Shaping a minibinder against 3-oxoacyl-[acyl-carrier-protein] reductase

The target is 3-oxoacyl-[acyl-carrier-protein] reductase, an enzyme of fatty acid synthesis. The site lies mostly near its C-terminus, where a helix, a strand and nearby loops form a hydrophobic patch bordered by charged residues.

The target sequence is: MSDARKEASMEETLNVRSAPAGAPTPAASRGHGETSGATALVTGGSRGIGAAIAHALARTGMNVAVNHSGASSAAAARALCDELEGAYGIAAEPFAADVAGFDEARELVEAVRARFGRLDVLVNNAGITRDGLIMRMKEDDFDRVVDVNLKGAFNCMRHAAPIMARQRSGRIVNVSSVVGIAGNAGQINYAASKAGVIGMTKSLAKELGSRHVTVNAVAPGFIETDMTAHLGEKIRESAVSRIALGSFGRPEDVAAAVAFLASEAAGYITGQVIRVDGGMAV

The starting binder, 66 residues long, is: MTDKEYLDRDIKIYSEYKEQQEKTLEQVKEKRKNGGNVTDEELLDEKRQLRFYILAIKWLEKLKKQ

A model of the two together, with the target as the first chain:
């Protein structure tokens, strides 16, 4: 059904964490302390929206852990990290993990903290699609999407929250979707997972507010990515007609919202779902 | 990278988002005034979205002046 869609990198064989051992790279500072020396983990951070988010956070002076799914994405993740270090003078490192695994997510979060000494920002961006109409949707396609998009976000938050609560400082930004708000035919699994992320965002925000940790979601609309580059002309025209700004957004549009939510300036914003959708009628 | 070109681009884009959100909020208010089915929470959500863009633009402008 949807296996011919060449879906997200999380379908690929995952390696146990493969980040290279070595001396910690000193954190670099680009600003007067707002996010200097802070550490961000971006799940699914090697391409698309995740890579743009990694760039945006690095540009504010954060060290960046780029999570990716495994061997087939390792070269892209390393290349991105080298680019971030060269462009922004921060430390960046790739971490292979399948976030759908509860223990693997713990090892990921612990490895990031061990490498960088702290965890200030968690961006749950890892996600996949396995689209299909309900009458033909296979259970495995439902389960896998829920495991990666919903459970994966839970797993990372479950392991990051104690760290951030002890620090009395943290930002969690979950990447949901307008599909999690409005639904979309052929995406019942994706819609459920992204709607569930919104519920978790609101619930965890109430738990962590007293610890000075904010939890928010961004809900992207139609964003230009490698995946949307394959849309047929008619499908694209239909999607654009629903966008008030008249074009697909770019990954950088989403990344700018994430970077603001991760900043000290956003410390009173928690439990919110922010659409980045060009004014779609949802 | 953190140079003024990235900040100018982001400010321009988010200013367009803000202008569209102002139009959306006015449409929602007009619908409610005319008896349309608009809940208090739906109206509040649109106000929060506008406020988000206002604050994000202020943050970007502050970064540009550093």
């Amino acid at each position: 059904m949807s296996d011919a869609r060449k879906e997200a990198s999380m379908e690929e064989t995952l390696n146990v964490r493969s980040a290279p051992a070595g001396a910690p790279t000193p954190a670099a500072s680009r600003g007067h302390g707002e996010t200097s020396g802070a550490t961000a983990l971006v799940t699914g951070g090697s391409r698309g929206i995740g890579a743009a988010i990694a760039h945006a956070l690095a540009r504010t002076g954060m060290n960046v852990a780029v999570n990716h799914s495994g061997a087939s994405s390792a070269a892209a993740a390393r290349a991105l990290c080298d680019e971030l270090e060269g462009a922004y003078g921060i430390a960046a490192e790739p971490f292979a993990a399948d976030v759908a695994g509860f223990d693997e997510a713990r090892e990921l979060v612990e490895a990031v903290r061990a490498r960088f000494g702290r965890l200030d920002v968690l961006v749950n961006n890892a996600g996949i699609t396995r689209d299909g109409l309900i009458m033909r949707m296979k259970e495995d396609d439902f389960d896998r999407v829920v495991d990666v998009n919903l459970k994966g976000a839970f797993n990372c938050m479950r392991h990051a929250a104690p760290i951030m609560a002890r620090q009395r400082s943290g930002r969690i930004v979950n990447v949901s979707s307008v599909v999690g708000i409005a639904g979309n035919a052929g995406q019942i699994n994706y819609a459920a997972s992204k709607a569930g992320v919104i519920g978790m965002t609101k619930s965890l925000a109430k738990e962590l507010g007293s610890r000075h940790v904010t939890v928010n979601a961004v809900a992207p609309g139609f964003i230009e990515t490698d995946m949307t580059a394959h849309l047929g002309e008619k499908i694209r025209e239909s999607a654009v007609s629903r966008i008030a700004l008249g074009s697909f957004g770019r990954p950088e549009d989403v990344a700018a919202a994430v970077a603001f939510l991760a900043s000290e300036a956003a410390g009173y914003i928690t439990g919110q779902v922010i659409r980045v959708d060009g004014g779609m009628a949802v | 990278m953190t140079d003024k070109e990235y900040l100018d681009r982001d400010i321009k884009i988010y200013s367009e988002y803000k202008e569209q959100q102002e139009k959306t909020l006015e449409q929602v208010k007009e619908k409610r005034k005319n008896g349309g089915n608009v809940t208090d929470e739906e109206l509040l959500d649109e106000k929060r979205q506008l406020r988000f863009y206002i604050l994000a633009i202020k943050w970007l402008e502050k970064l540009k002046k550093q």

All structures and binding effects described here come from computer prediction, not laboratory measurement. Each design mutates the best binder so far, called the template, and is compared with it.

Say we engineer W59M into the binder: is the prediction a gain, a loss, or no real change in binding? A large loss. Trp59, on the binder's second helix, lies against the target's Ala259, Phe260, Ser263 and Ala265 and hydrogen bonds to Glu34. With methionine, the binder has no reliable placement, perhaps because a thin, flexible chain replaces neither the broad ring nor its hydrogen bond donor.

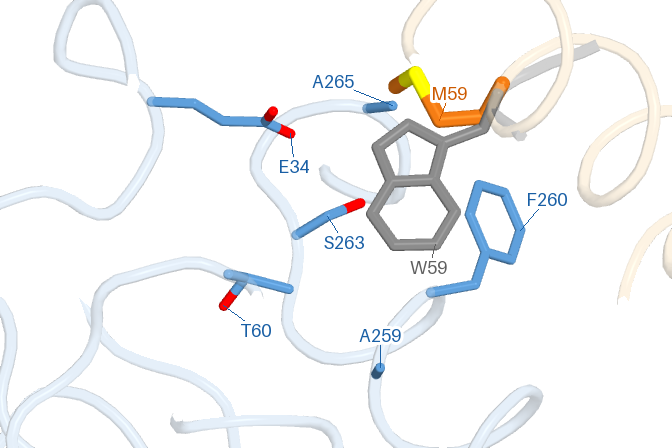
W59M laid onto the template's pose, with the old side chain gray, the new one orange, and target residues including Glu34 and Phe260 blue. Throughout, dashed lines are the polar contacts of just the one model drawn; the text counts only contacts that most of the models share.

Is Y53E a neutral change as far as binding goes? No, it is predicted to be very detrimental. The binder's Tyr53 hydrogen bonds to the backbone of Arg275 in the target's strand, and the mutant forms no convincing complex. Glutamate is shorter and charged, so it may fall short of that backbone and be costly to bury.

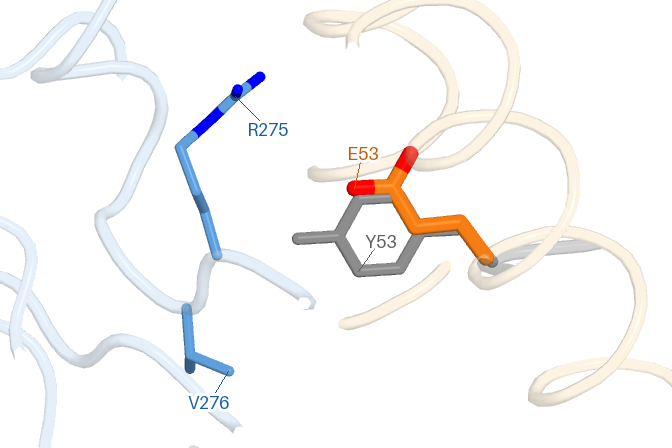
Y53E beside the target's Arg275 and Val276.

After Q49N, does the binder hold the target more or less avidly? Much less avidly, the model suggests. The binder's Gln49 rests against the same target arginine and also bonds to its backbone. Asparagine keeps the amide but is one carbon shorter, and the pose becomes uncertain, which suggests that reach matters.

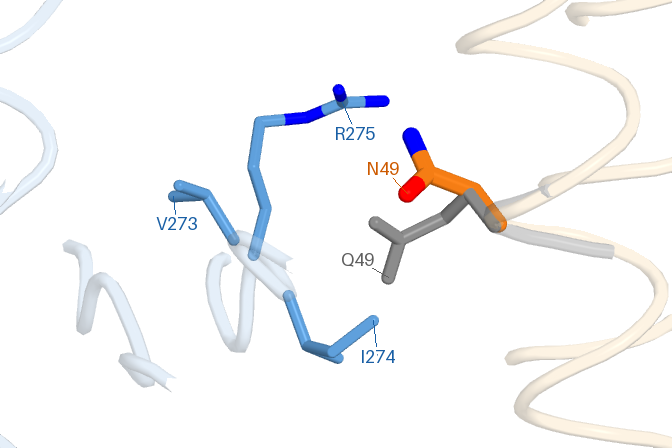
Q49N overlaid on the template's pose, near the target's Val273, Ile274 and Arg275.

If L55I is made, does binding suffer? Yes, predicted binding suffers badly. Leu55, on the binder's second helix, leans on the target's Phe260, whereas the isoleucine design cannot be placed with confidence. Isoleucine is just as greasy, but it branches next to the backbone, which may suit both the helix and the packing less well.

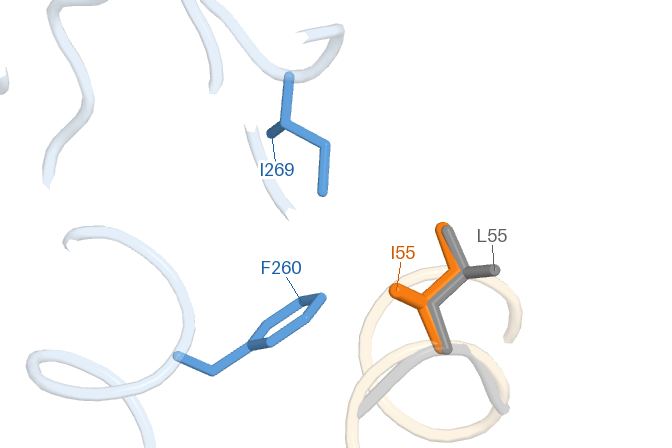
L55I set onto the template's pose, with the target's Phe260 and Ile269.

Does L55V improve binding, or is it a liability? It is a serious predicted liability. Again, leucine's contact with the target's Phe260 gives way to an unreliable pose. Valine shares isoleucine's early branching and is smaller, so hydrophobicity alone seems insufficient here.

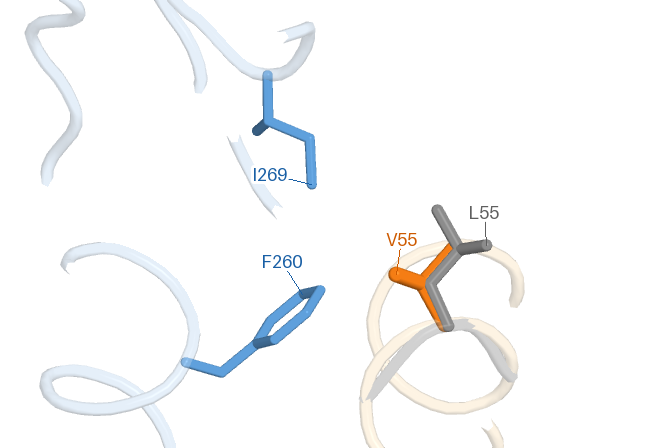
L55V superimposed on the template's pose, near the target's Phe260 and Ile269.

Suppose we introduce F52I: gain, loss, or no real change? A large computed loss. The binder's Phe52 nestles among the target's Ala257, Phe260, Leu261 and Ile274, bridging helix and strand. Isoleucine yields no dependable arrangement, probably because it cannot fill that hydrophobic space as the ring does.

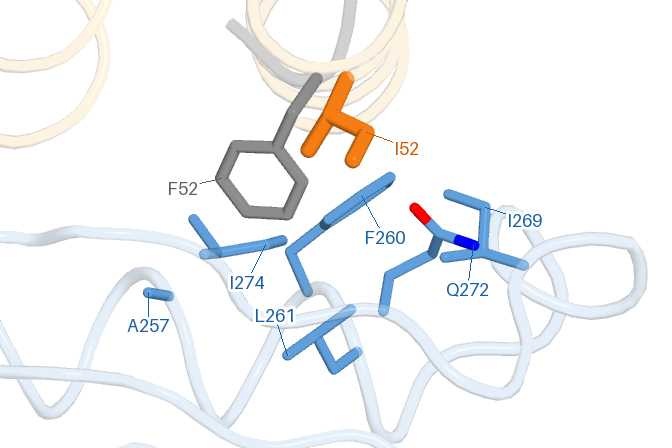
F52I among the target's Ala257, Phe260, Leu261 and Ile274.

Is R9A neutral for binding? No, the model finds it strongly detrimental. Arg9, on the binder's first helix, sits near the target's like-charged Arg250 but also touches Glu252. With alanine, no clear pose emerges. The arginine's length and attraction to nearby acidic residues may outweigh the repulsion.

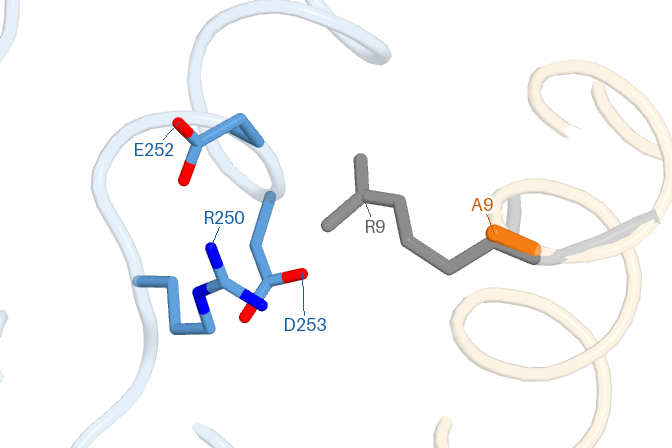
R9A laid onto the template's pose, with the target's Arg250, Glu252 and Asp253.

After Y14G, is the target bound more or less avidly? Far more avidly, according to the prediction. The binder's Tyr14 lies against the target's Ala256 and Ala257 and hydrogen bonds to the backbone of Asp253 and Ala257, while glycine makes no lasting contact. Those losses do not explain the gain, though removing a bulky ring may let the helices settle together better. Y14G joins the template.

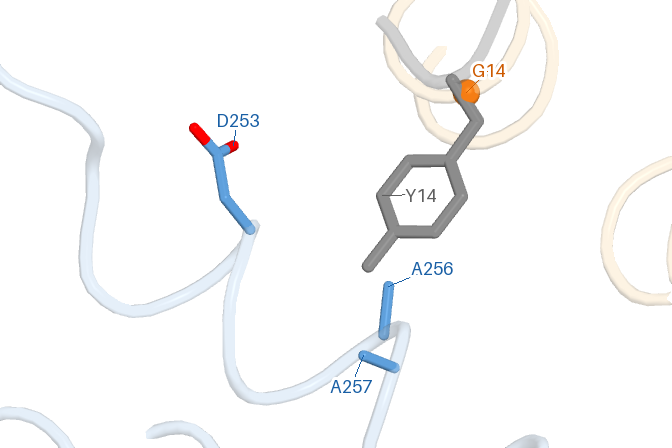
Y14G opposite the target's Asp253, Ala256 and Ala257.

If we make D10T, does binding suffer? No, it is predicted to improve. The binder's Asp10 forms a salt bridge with the target's Arg59, whereas threonine only grazes the target's Ala256. The binder's Asp3 picks up the bridge, and its Arg9 loses both an unfavorable approach to Arg59 and a contact with Glu252. A better arrangement of charges may be the benefit. The template now carries D10T/Y14G.

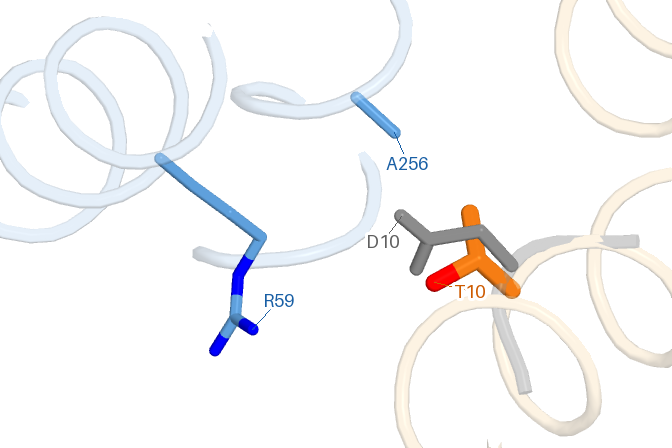
D10T with the target's Arg59 and Ala256.

On this updated template, does Q49N help, or is it a liability? It remains a major liability in the model. Here the binder's Gln49 bonds to the backbone of the target's Val273 and Arg275 and presses against Ile274 and Arg275. The shorter amide again leaves the binder's position in doubt.

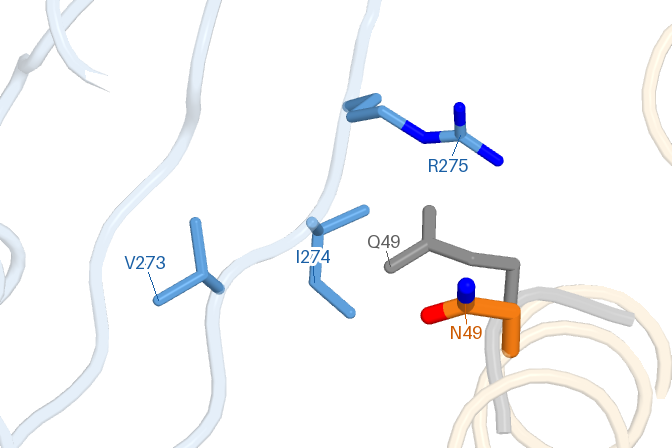
Q49N alongside the target's Val273, Ile274 and Arg275.

Say we build in Y17M: gain, loss, or no real change? No real change is predicted. On the binder's first helix, methionine keeps tyrosine's contacts with the target's Leu245 and Gly278 but gives up Val276 and the hydrogen bond to Asp253. The binder's Arg9 gains a salt bridge to Asp253, while Gln20 leaves Leu245 and Gln49 loses its bond to Val273. These changes appear to cancel, and the template keeps Tyr17.

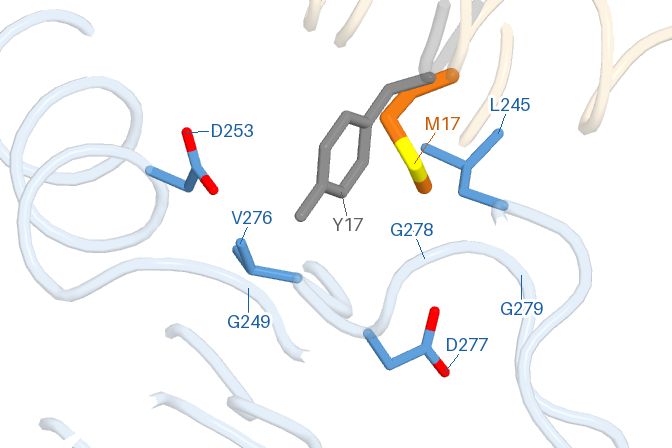
Y17M near the target's Leu245, Asp253, Val276 and Gly278.

Is L55F a neutral change? No, it is detrimental to computed binding. Phenylalanine still meets the target's Phe260, as leucine does, but the binder's Gln49 loses its backbone bond to the target's Val273. The larger ring may nudge the second helix out of position, and Leu55 stays.

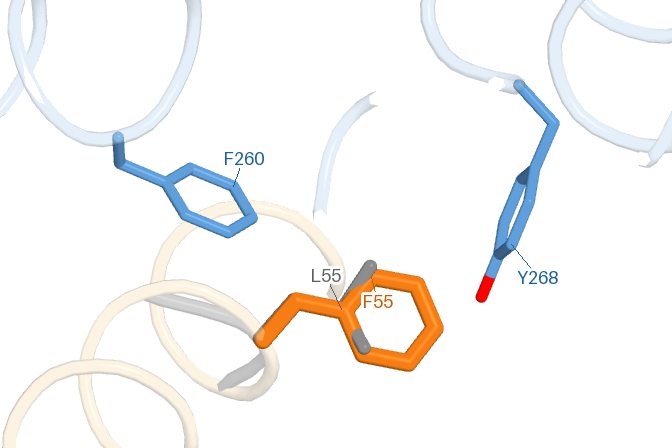
L55F near the target's Phe260 and Tyr268, with the template laid onto the new pose.

After Y6F, does the binder grip more or less avidly? Much less avidly, the prediction says. The binder's residue 6 still touches the target's Arg59 and adds Glu252. Further along the binder, Tyr17 trades its hydrogen bond with Asp253 for one with the Gly278 backbone, and Glu16 replaces Gln20 against Leu245. The hydroxyl seems to matter, but these contacts do not explain so large a drop.

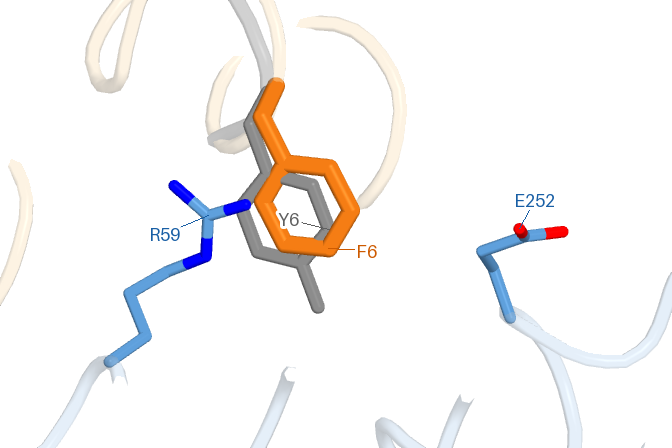
Y6F beside the target's Arg59 and Glu252, with the template overlaid on the new pose.

If I13V/Y17M is made, does binding suffer? No, modelled binding improves. The pose shifts, and the binder's Val13 sits against the target's Asp253, which isoleucine only brushes. Met17 again keeps Leu245 and Gly278 while giving up Asp253 and Val276. The binder's Met1 and Tyr6 now reach the target's Glu252, and Tyr6 also meets Ala256. In exchange, Gln20 leaves Leu245, Gln49 loses its bond to Val273, and Trp59 leaves Ala265. Since Y17M alone is neutral, the smaller valine seems to make the difference, though it may need Met17 beside it. Both mutations are kept.

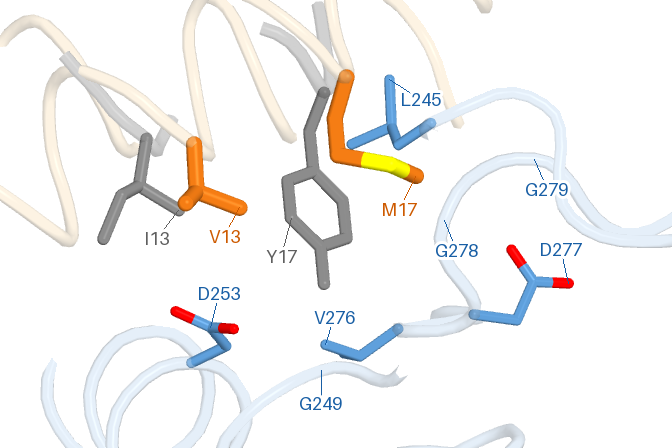
I13V/Y17M with target residues including Leu245, Asp253 and Gly278.

Does E16F/W59S improve binding, or is it a liability? It is a severe predicted liability. In the template, Glu16 touches the target's Leu245, and Trp59 covers the target's Thr60, Ala259, Phe260 and Ser263. The double mutant has no trustworthy pose. Losing tryptophan is a plausible cause, given W59M, but neither mutation is tested alone.

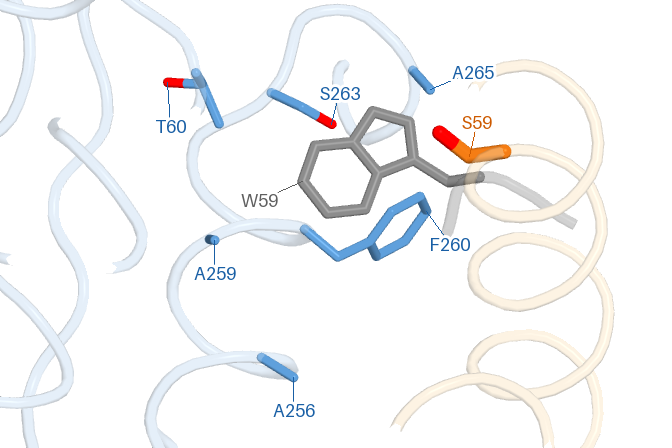
W59S near the target's Thr60, Ala259, Phe260 and Ser263.

The best design overall carries D10T/I13V/Y14G/Y17M. It is predicted to bind far better than the starting binder, and its interface is modelled with confidence.

Its sequence is: MTDKEYLDRTIKVGSEMKEQQEKTLEQVKEKRKNGGNVTDEELLDEKRQLRFYILAIKWLEKLKKQ

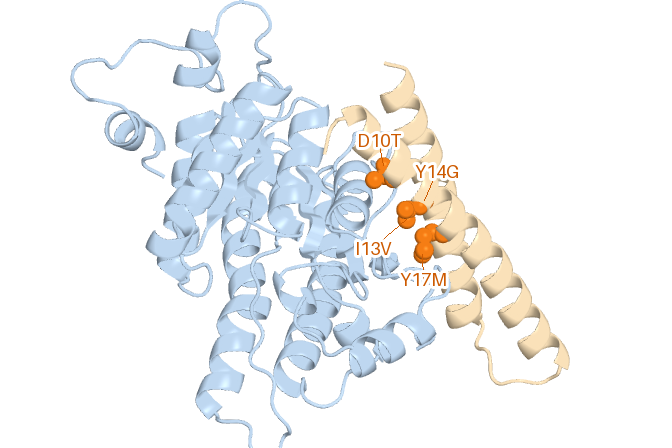
The whole final complex, with the target pale blue, the binder pale orange, and side chains that differ from the start as orange spheres.

So what does this target want? On the binder's second helix, the predictions favor Phe52, Leu55 and Trp59 fitted around the target's Phe260, with Gln49 and Tyr53 reaching the backbone of its Arg275. The binder's Glu46, never varied, adds a salt bridge to that arginine. The changes to avoid are smaller side chains at 52 or 59, early branching or a phenyl ring at 55, a shorter amide at 49 and glutamate at 53.

On the first helix, the predictions favor keeping Tyr6 and Arg9 at the target's charged border, with Asp3 pairing with the target's Arg59. Facing the target's helix, they prefer compact, uncharged residues: threonine at 10, glycine in place of bulky tyrosine at 14, and valine at 13, together with a methionine at 17 that rests on the target's Leu245 and Gly278.